The target is the medium/long-chain acyl-CoA thioesterase YigI from an Acidobacteriota bacterium.

Target sequence: MSDDKQEKRPQKITFSPFPKMLGLEIIESEPGRALIRLPFTEDLLQLHGQIHGGALFALADTASGRAANLALGQGFRCVTLEMKINYISSVKNQSCLAEARVIHQGRTSLVVESEIKTESGKLVAKTLATFIVLKHEPHRDRVNEQKSE

Starting minibinder: SMSQPEVLAKIRRQISDLRRGLRGEEPVDAEQLQQIIIDLTRDVYRAQKRGLMTPEVMARFEAVSRESDANMARRRREAEARNQ

The predicted pose of the binder on its target:
Amino acid sequence: MSDDKQEKRPQKITFSPFPKMLGLEIIESEPGRALIRLPFTEDLLQLHGQIHGGALFALADTASGRAANLALGQGFRCVTLEMKINYISSVKNQSCLAEARVIHQGRTSLVVESEIKTESGKLVAKTLATFIVLKHEPHRDRVNEQKSE
Amino acid sequence: SMSQPEVLAKIRRQISDLRRGLRGEEPVDAEQLQQIIIDLTRDVYRAQKRGLMTPEVMARFEAVSRESDANMARRRREAEARNQ
């Protein structure tokens, strides 16, 4: 018989700890723009010593979502509908920066572009994403009060 | 607005501060180190956008950034070992 522990409601817990495991760092953020750092660790590497494309995707998606969510007013949030990524250059052992910008904000959707570069400025990838706008549950407001800066 | 020499001097000081903290030459905790690398990264990013970075300063930044990331990964592994 498994543990009698009640499974938590899936709202926060169904999102895996994967973004947390990546150690993403917010360098700058404001409505419609975000700059997020992916610190390098060997756990990010594929067999040929290049950073896994999935980690780069998660970096871009996180930066794009941050830019989009900050552009929305209270009572709204967004989720990724789709994102296209073009991998331009490989990265071996450097931290990366994703800069995301909202380029179009409609009532029900946002379009966000991002670029991933190494810390020295080498272009790694570019993305274009569409987010859909959803109404926000009241609990989100309390999560923001400590870490918005 | 800060001139190129002023910007680079500040970045060199931030690099030195971070390196000393990473090597235990000053009593800084992991949160303080993380804030230093965040601030340094922001200043380098902005300087690079203005075309003010030199190859020498960029190489020094890249080296300390790599050292910082290795340090944080090591601290994380040590913290996980203590939780066993």

Every structure and binding outcome here comes from prediction, and none has been measured.

Problem: Round 1 tries I38Y on the starting sequence, our first working design. Is the variant predicted to bind more tightly or more loosely?

Solution: Far more loosely. I38, on binder helix 2, rests against target I27. Tyrosine still reaches I27, but the binder shifts, losing the hydrogen bonds from its Q34 to target E25 and from its R42 to the backbone of target I27. The ring is probably too bulky for this spot.

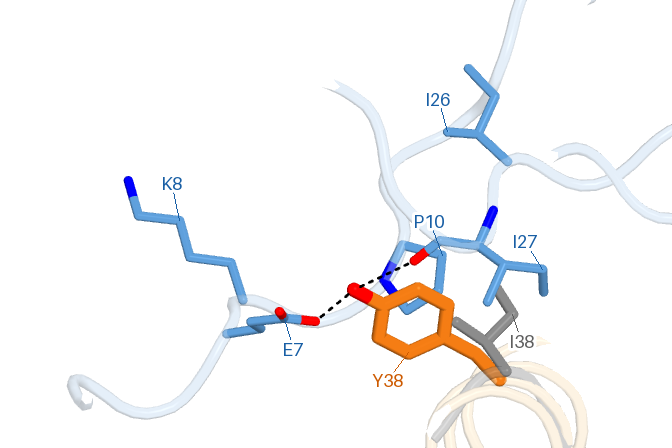
I38Y near target I26 and I27, with the old binder laid onto the new pose, the old side chain gray, the new one orange and target residues blue. Throughout, dashed lines are the polar contacts of just the one model drawn; some don't hold up in repeat predictions, and the text doesn't count them.

Problem: Round 2 tries R42I+Y45H+E62W. Would I regret ordering it, going by predicted binding?

Solution: Probably; it does much worse. On helix 2, I42 still touches target I27 and E28 but cannot make arginine's backbone hydrogen bond, while H45 keeps tyrosine's contacts with target L35 and E99. On helix 3, W62 leaves target S120 for Q94, and binder D69 loses its hydrogen bond to the backbone of target F40. We cannot single out a culprit.

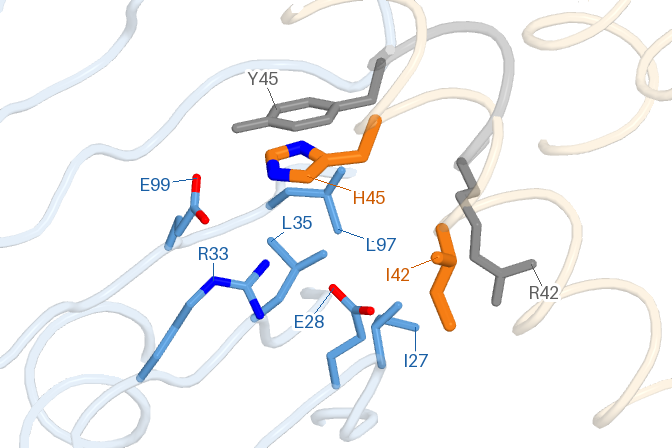
R42I+Y45H beside target I27, E28, L35 and E99.

Problem: Suppose round 3 swaps in E62F alone. Would we expect an upgrade in binding?

Solution: No, more of a wash. Phenylalanine gives up glutamate's hydrogen bond to target S120 but lies against both S120 and E119. Either the bond contributes little or the added packing makes up for it.

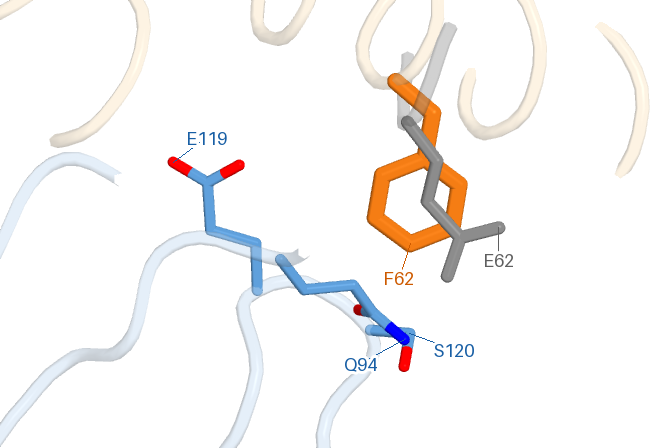
E62F with target Q94, E119 and S120.

Problem: Round 4 brings L22V. Is modelled binding tighter or looser than in the working design?

Solution: Tighter, so L22V joins the working design. Position 22 sits on helix 1, and neither leucine nor valine makes lasting contact with the target. Binder D69 even loses its hydrogen bond to the backbone of target F40. The contacts do not explain the gain, though the smaller side chain might change how the binder's helices settle together.

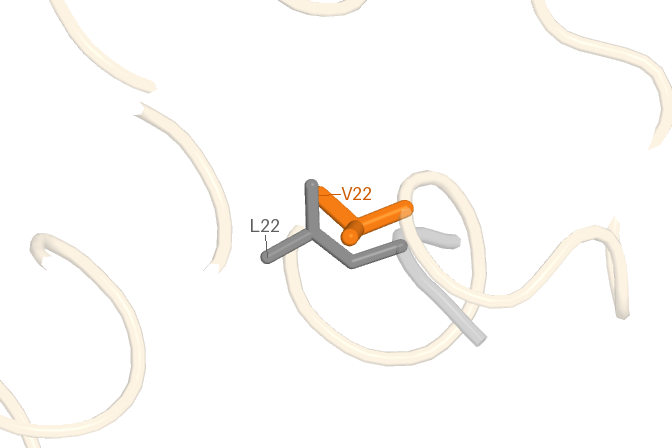
L22V, with no target residue close enough to draw.

Problem: Is R42L, in round 5, an order I would regret on predicted binding?

Solution: Not really; it is about unchanged, and we keep arginine. Leucine covers target I27 and E28 as arginine does, without the charge or the hydrogen bond to the I27 backbone. This suggests that both are dispensable when a side chain packs suitably here.

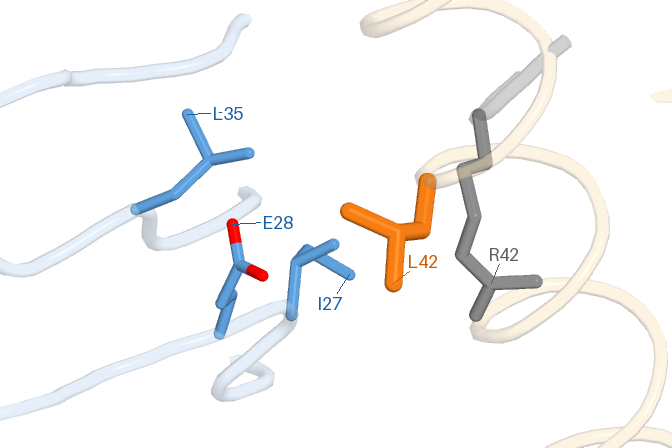
R42L with target I27, E28 and L35.

Problem: Say we put in T41Q for round 6. Is that a predicted upgrade?

Solution: No, a downgrade. Binder T41, on helix 2, nestles among target I27, R37 and L97. Glutamine gains a hydrogen bond to target E119 but lets go of L97, and binder D69 now lies near E119, acid against acid. A short side chain seems to suit this partly hydrophobic patch better than a long polar one.

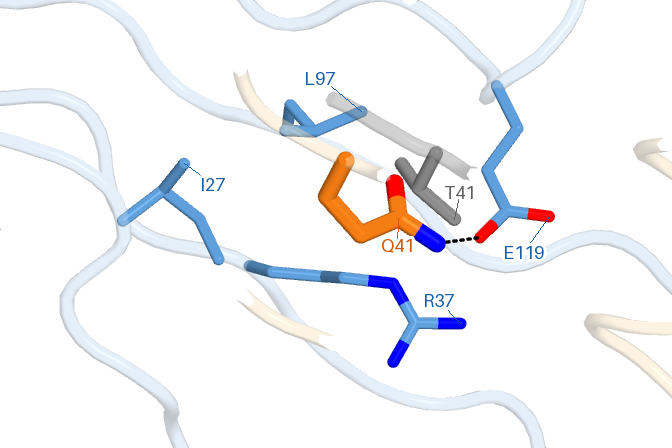
T41Q among target I27, R37, L97 and E119.

Problem: Round 7 combines R46M+K49T+R66N. Should we expect a tighter or a looser binder?

Solution: A much looser one, with no reliable bound structure. In the working design, R46 and K49 on helix 2 form salt bridges with target E28 and E99 respectively, although K49 also sits near the positive target R101. R66, on helix 3, only grazes target N93. Removing positive partners from an acidic surface is a plausible cause, but no mutation is tested separately.

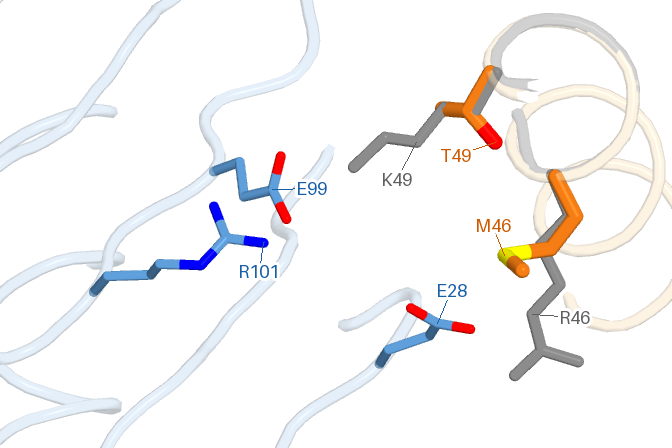
K49T+R46M laid onto the earlier design's pose, near target E28, E99 and R101.

Problem: Round 8 offers R42K. Would the prediction make me sorry to have ordered it?

Solution: Probably; binding gets worse. Lysine stays against target I27 and E28 but loses the hydrogen bond to the I27 backbone. Leucine loses that same bond at no clear cost, so the contacts do not account for the difference. Keeping the positive charge is evidently not enough.

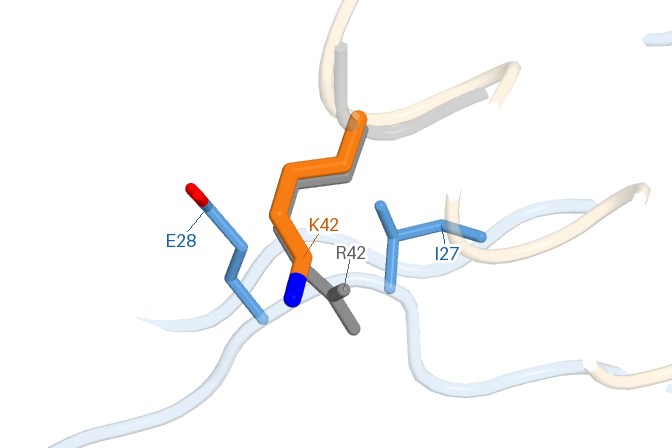
R42K beside target I27 and E28.

Problem: Imagine S65E for round 9. Does modelled binding get an upgrade?

Solution: No, a steep downgrade. Binder S65, on helix 3, hydrogen bonds to both target R37 and E119. Glutamate wins a salt bridge with R37 but brings its negative charge close to E119. Binder K49 is no longer close to target R101, yet that relief does not rescue the design. A small neutral hydroxyl can serve oppositely charged neighbours, whereas a longer acid probably crowds the site and repels one of them.

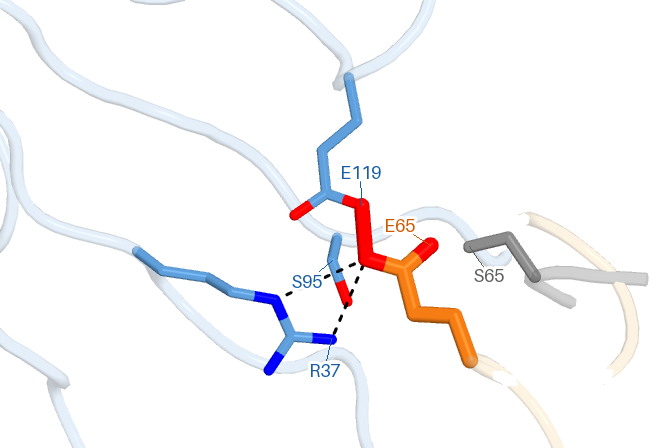
S65E with target R37, S95 and E119.

Problem: With Q48Y in round 10, is the predicted grip on the target tighter or looser?

Solution: Far looser, and the binder cannot be placed with confidence. Q48, on helix 2, hydrogen bonds to the backbone of target S120. Backbone groups offer little freedom of approach, so a rigid, bulky tyrosine may be unable to stand in for the flexible amide.

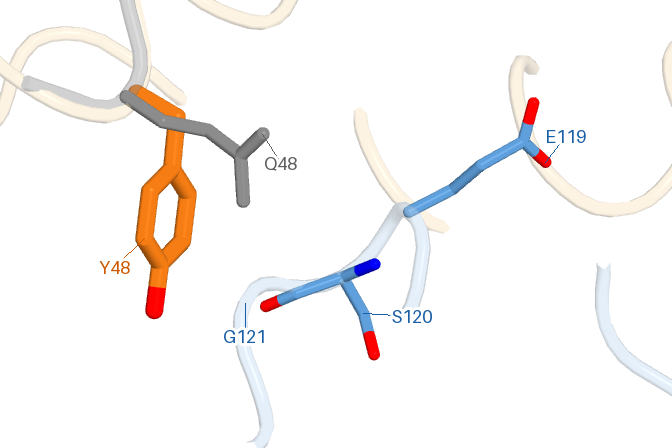
Q48Y laid onto the earlier design's pose, near target E119, S120 and G121.

Problem: Round 11 tries Q35Y+M58V+E62Q. Should I expect to regret this order, as far as binding goes?

Solution: Not really; predicted binding holds about level, and the working design stands. On helix 2, Y35 brushes target R9 and Q11, where glutamine had no lasting contact. On helix 3, V58 and Q62 keep their predecessors' packing against target S120, and Q62 adds a hydrogen bond to target Q94. Binder Y45 also settles against target E99. Extra contacts need not add up to a gain.

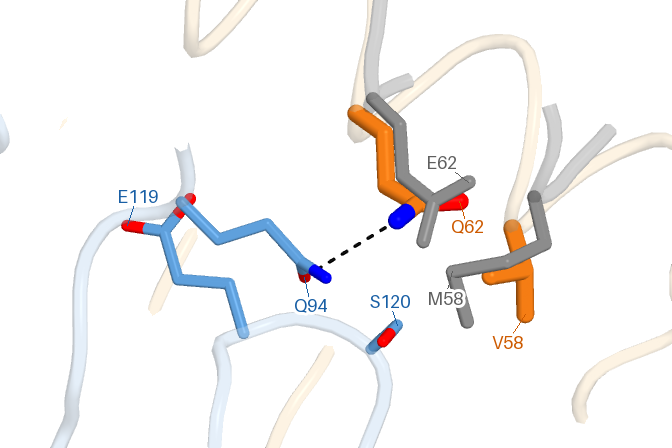
E62Q+M58V with target Q94, E119 and S120.

Problem: Suppose round 12 substitutes R42K+R46Y+R76F. Is that an upgrade in the model?

Solution: No, a downgrade. The salt bridge to target E28 passes from binder position 46 to K42, which lacks arginine's hydrogen bond to the target I27 backbone. Y46 leans on E28 and hydrogen bonds to it and to target R33. F76, on helix 3, drops arginine's faint contact with target G23. R42K is unfavorable alone, so it may explain the decline.

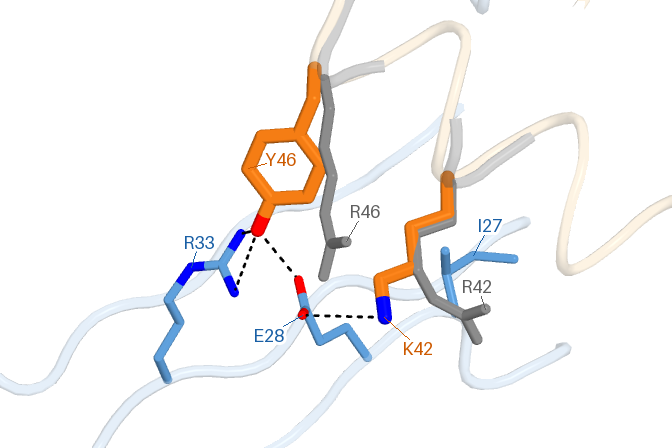
R42K+R46Y with target I27, E28 and R33.

Problem: Round 13 brings I38M+Q48M+F61M. Tighter or looser, by prediction?

Solution: Much looser, with no dependable binding arrangement. In the working design, I38 lies against target E25 and I27, Q48 bonds to the target S120 backbone, and F61 on helix 3 rests on target E119. Methionine cannot match the amide's hydrogen bonding and is floppier than isoleucine or phenylalanine. Any of these changes could matter.

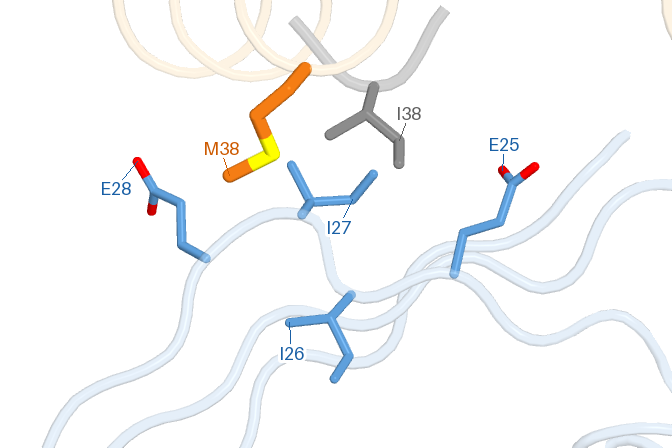
I38M laid onto the earlier design's pose, beside target E25, I26, I27 and E28.

Problem: If I order M2L+V7T+E26T for round 14, does predicted binding give me cause for regret?

Solution: Not really; it stays about the same, and the set is not kept. Binder positions 2 and 26 lie in loops and position 7 on helix 1. None has a persistent target contact before or after, which fits the flat result.

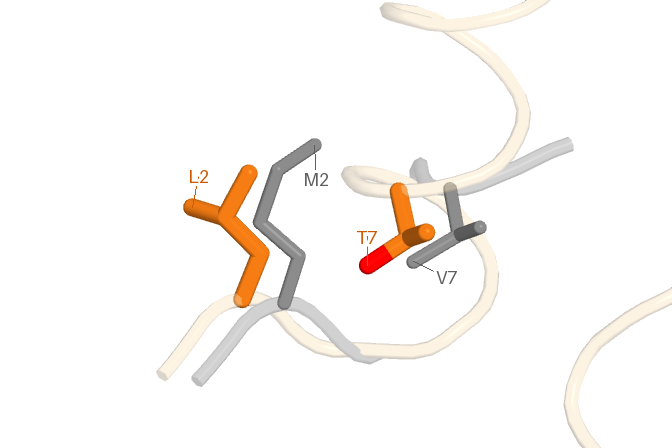
M2L+V7T, with no target residue near enough to show.

Problem: Say round 15 swaps in R42E+F61L+D69E. Would the model call that an upgrade?

Solution: No, a severe downgrade, and it finds no convincing complex. E42 would put an acid beside target E28, and L61 removes the ring that rests on target E119. D69, on helix 3, has a salt bridge to target R37, packs against target P39 and hydrogen bonds to target S95, a fit the longer glutamate might spoil. These possibilities cannot be separated here.

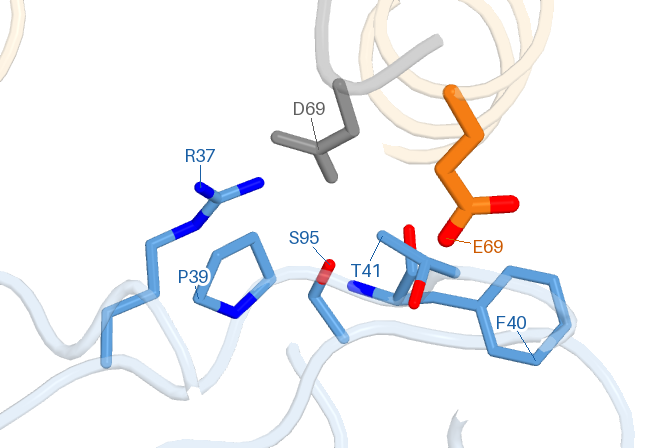
D69E laid onto the earlier design's pose, near target R37, P39, F40 and S95.

Problem: Round 16 tests I38M+R42M+S65H. Is computed binding tighter or looser?

Solution: Far looser. M38 only skims target I26 and I27, and M42 keeps target E28 but loses I27. H65 preserves serine's hydrogen bonds to target R37 and E119 and presses against R37. Elsewhere, binder Q34 loses its bond to target E25, binder T41 and D69 lose packing on target R37 and P39 respectively, and D69 approaches the like charge of E25. The broad loosening suggests a poorer overall fit, which no one mutation can be shown to cause.

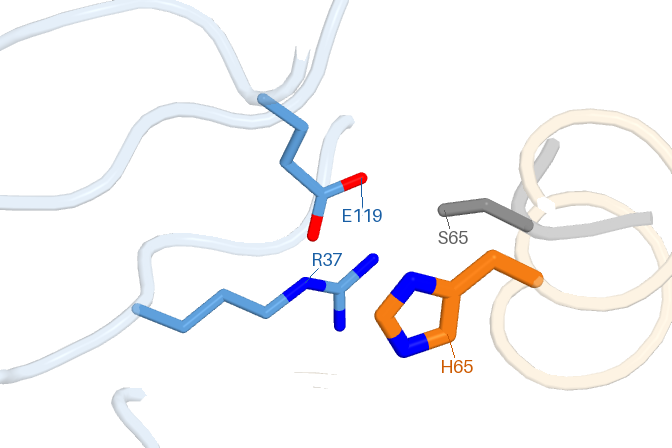
S65H with target R37 and E119.

Problem: Round 17 proposes I38T+R42M+S65D. Is this an order I would regret, judging by the prediction?

Solution: Probably; binding is much worse, and no trustworthy placement emerges. T38 offers target I27 less hydrophobic surface, M42 cannot make arginine's backbone bond, and D65 would put an acid near target E119. That last change echoes S65E, though its share here is unknown.

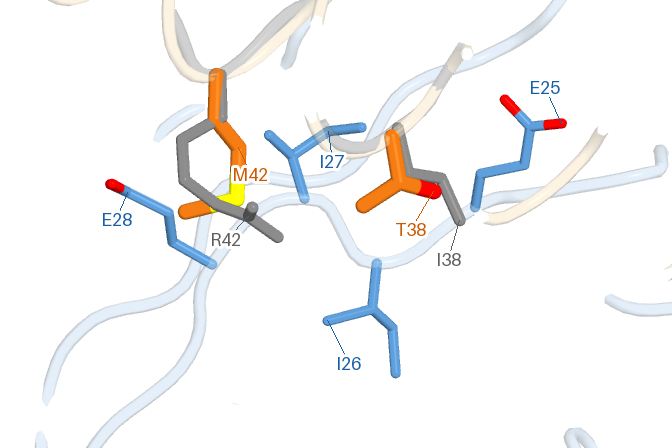
I38T+R42M laid onto the earlier design's pose, beside target E25, I26, I27 and E28.

Problem: Suppose round 18 introduces E26T+S68Y+D69N. Would that be an upgrade for predicted binding?

Solution: Yes, an upgrade, and all three enter the working design. On helix 3, S68 had no lasting target contact, whereas Y68 lies against target E25 and hydrogen bonds to it. N69 trades the salt bridge with target R37 for a hydrogen bond and keeps target P39 and S95. Binder T26 stays off the interface. Binder I37 and Y45 gain packing on target R37 and E99 respectively, while binder I38 loses target E25 and binder T41 loses R37. The tyrosine's reach and the removal of an acid near target E25 and E119 could both help, but neither is isolated.

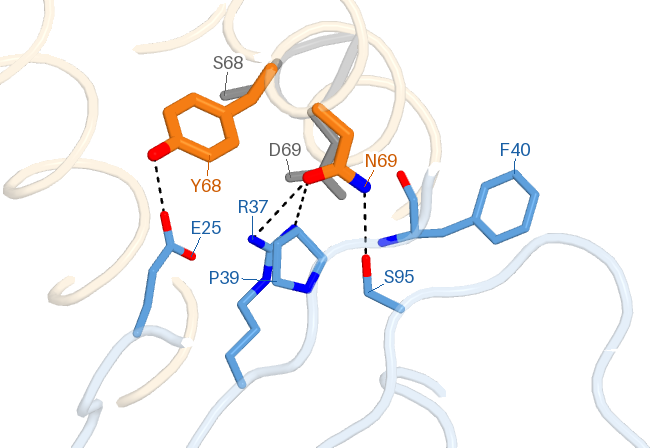
D69N+S68Y with target E25, R37, P39, F40 and S95.

The best design overall carries L22V+E26T+S68Y+D69N. It is predicted to bind far better than the starting design, with a confidently modelled interface.

Final sequence: SMSQPEVLAKIRRQISDLRRGVRGETPVDAEQLQQIIIDLTRDVYRAQKRGLMTPEVMARFEAVSREYNANMARRRREAEARNQ

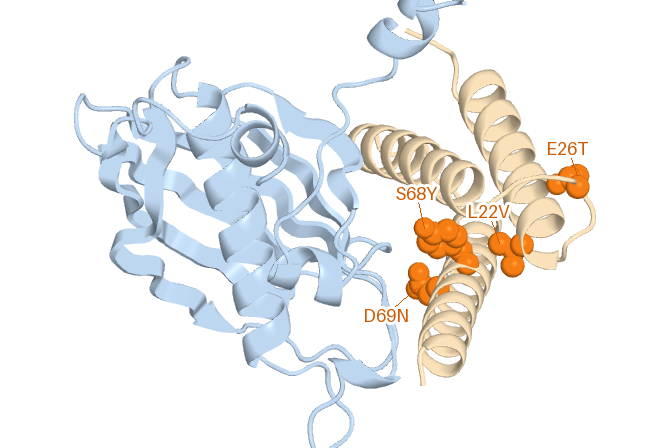
The final complex, with the target pale blue, the binder pale orange and side chains that differ from the start as orange spheres.

So what does this target want? The predictions favor a binder that lays helices 2 and 3 across its strands and neighbouring loops. Around target I27 and L97, they favor compact, branched side chains, binder I38 and T41, over tyrosine at 38 or glutamine at 41. Binder position 42 covers target I27 and E28 about equally well with arginine or leucine, while lysine fares worse. The best design also keeps Y45 on target L35 and E99, R46 and K49 paired with target E28 and E99, and F61 on target E119, although these are only ever changed in combinations.

Among the polar contacts, the predictions favor binder Q48 at the backbone of target S120 and a small neutral S65 between target R37 and E119. They favor binder Y68 at target E25 and N69 at target R37, P39 and S95 as part of a set with T26. Binder position 62 is more forgiving, and valine at 22 helps for reasons the interface does not reveal. They argue against a bulky ring at 38 or 48, an acid at 65, and gaining a hydrogen bond or salt bridge at the price of lost packing or a nearby like charge.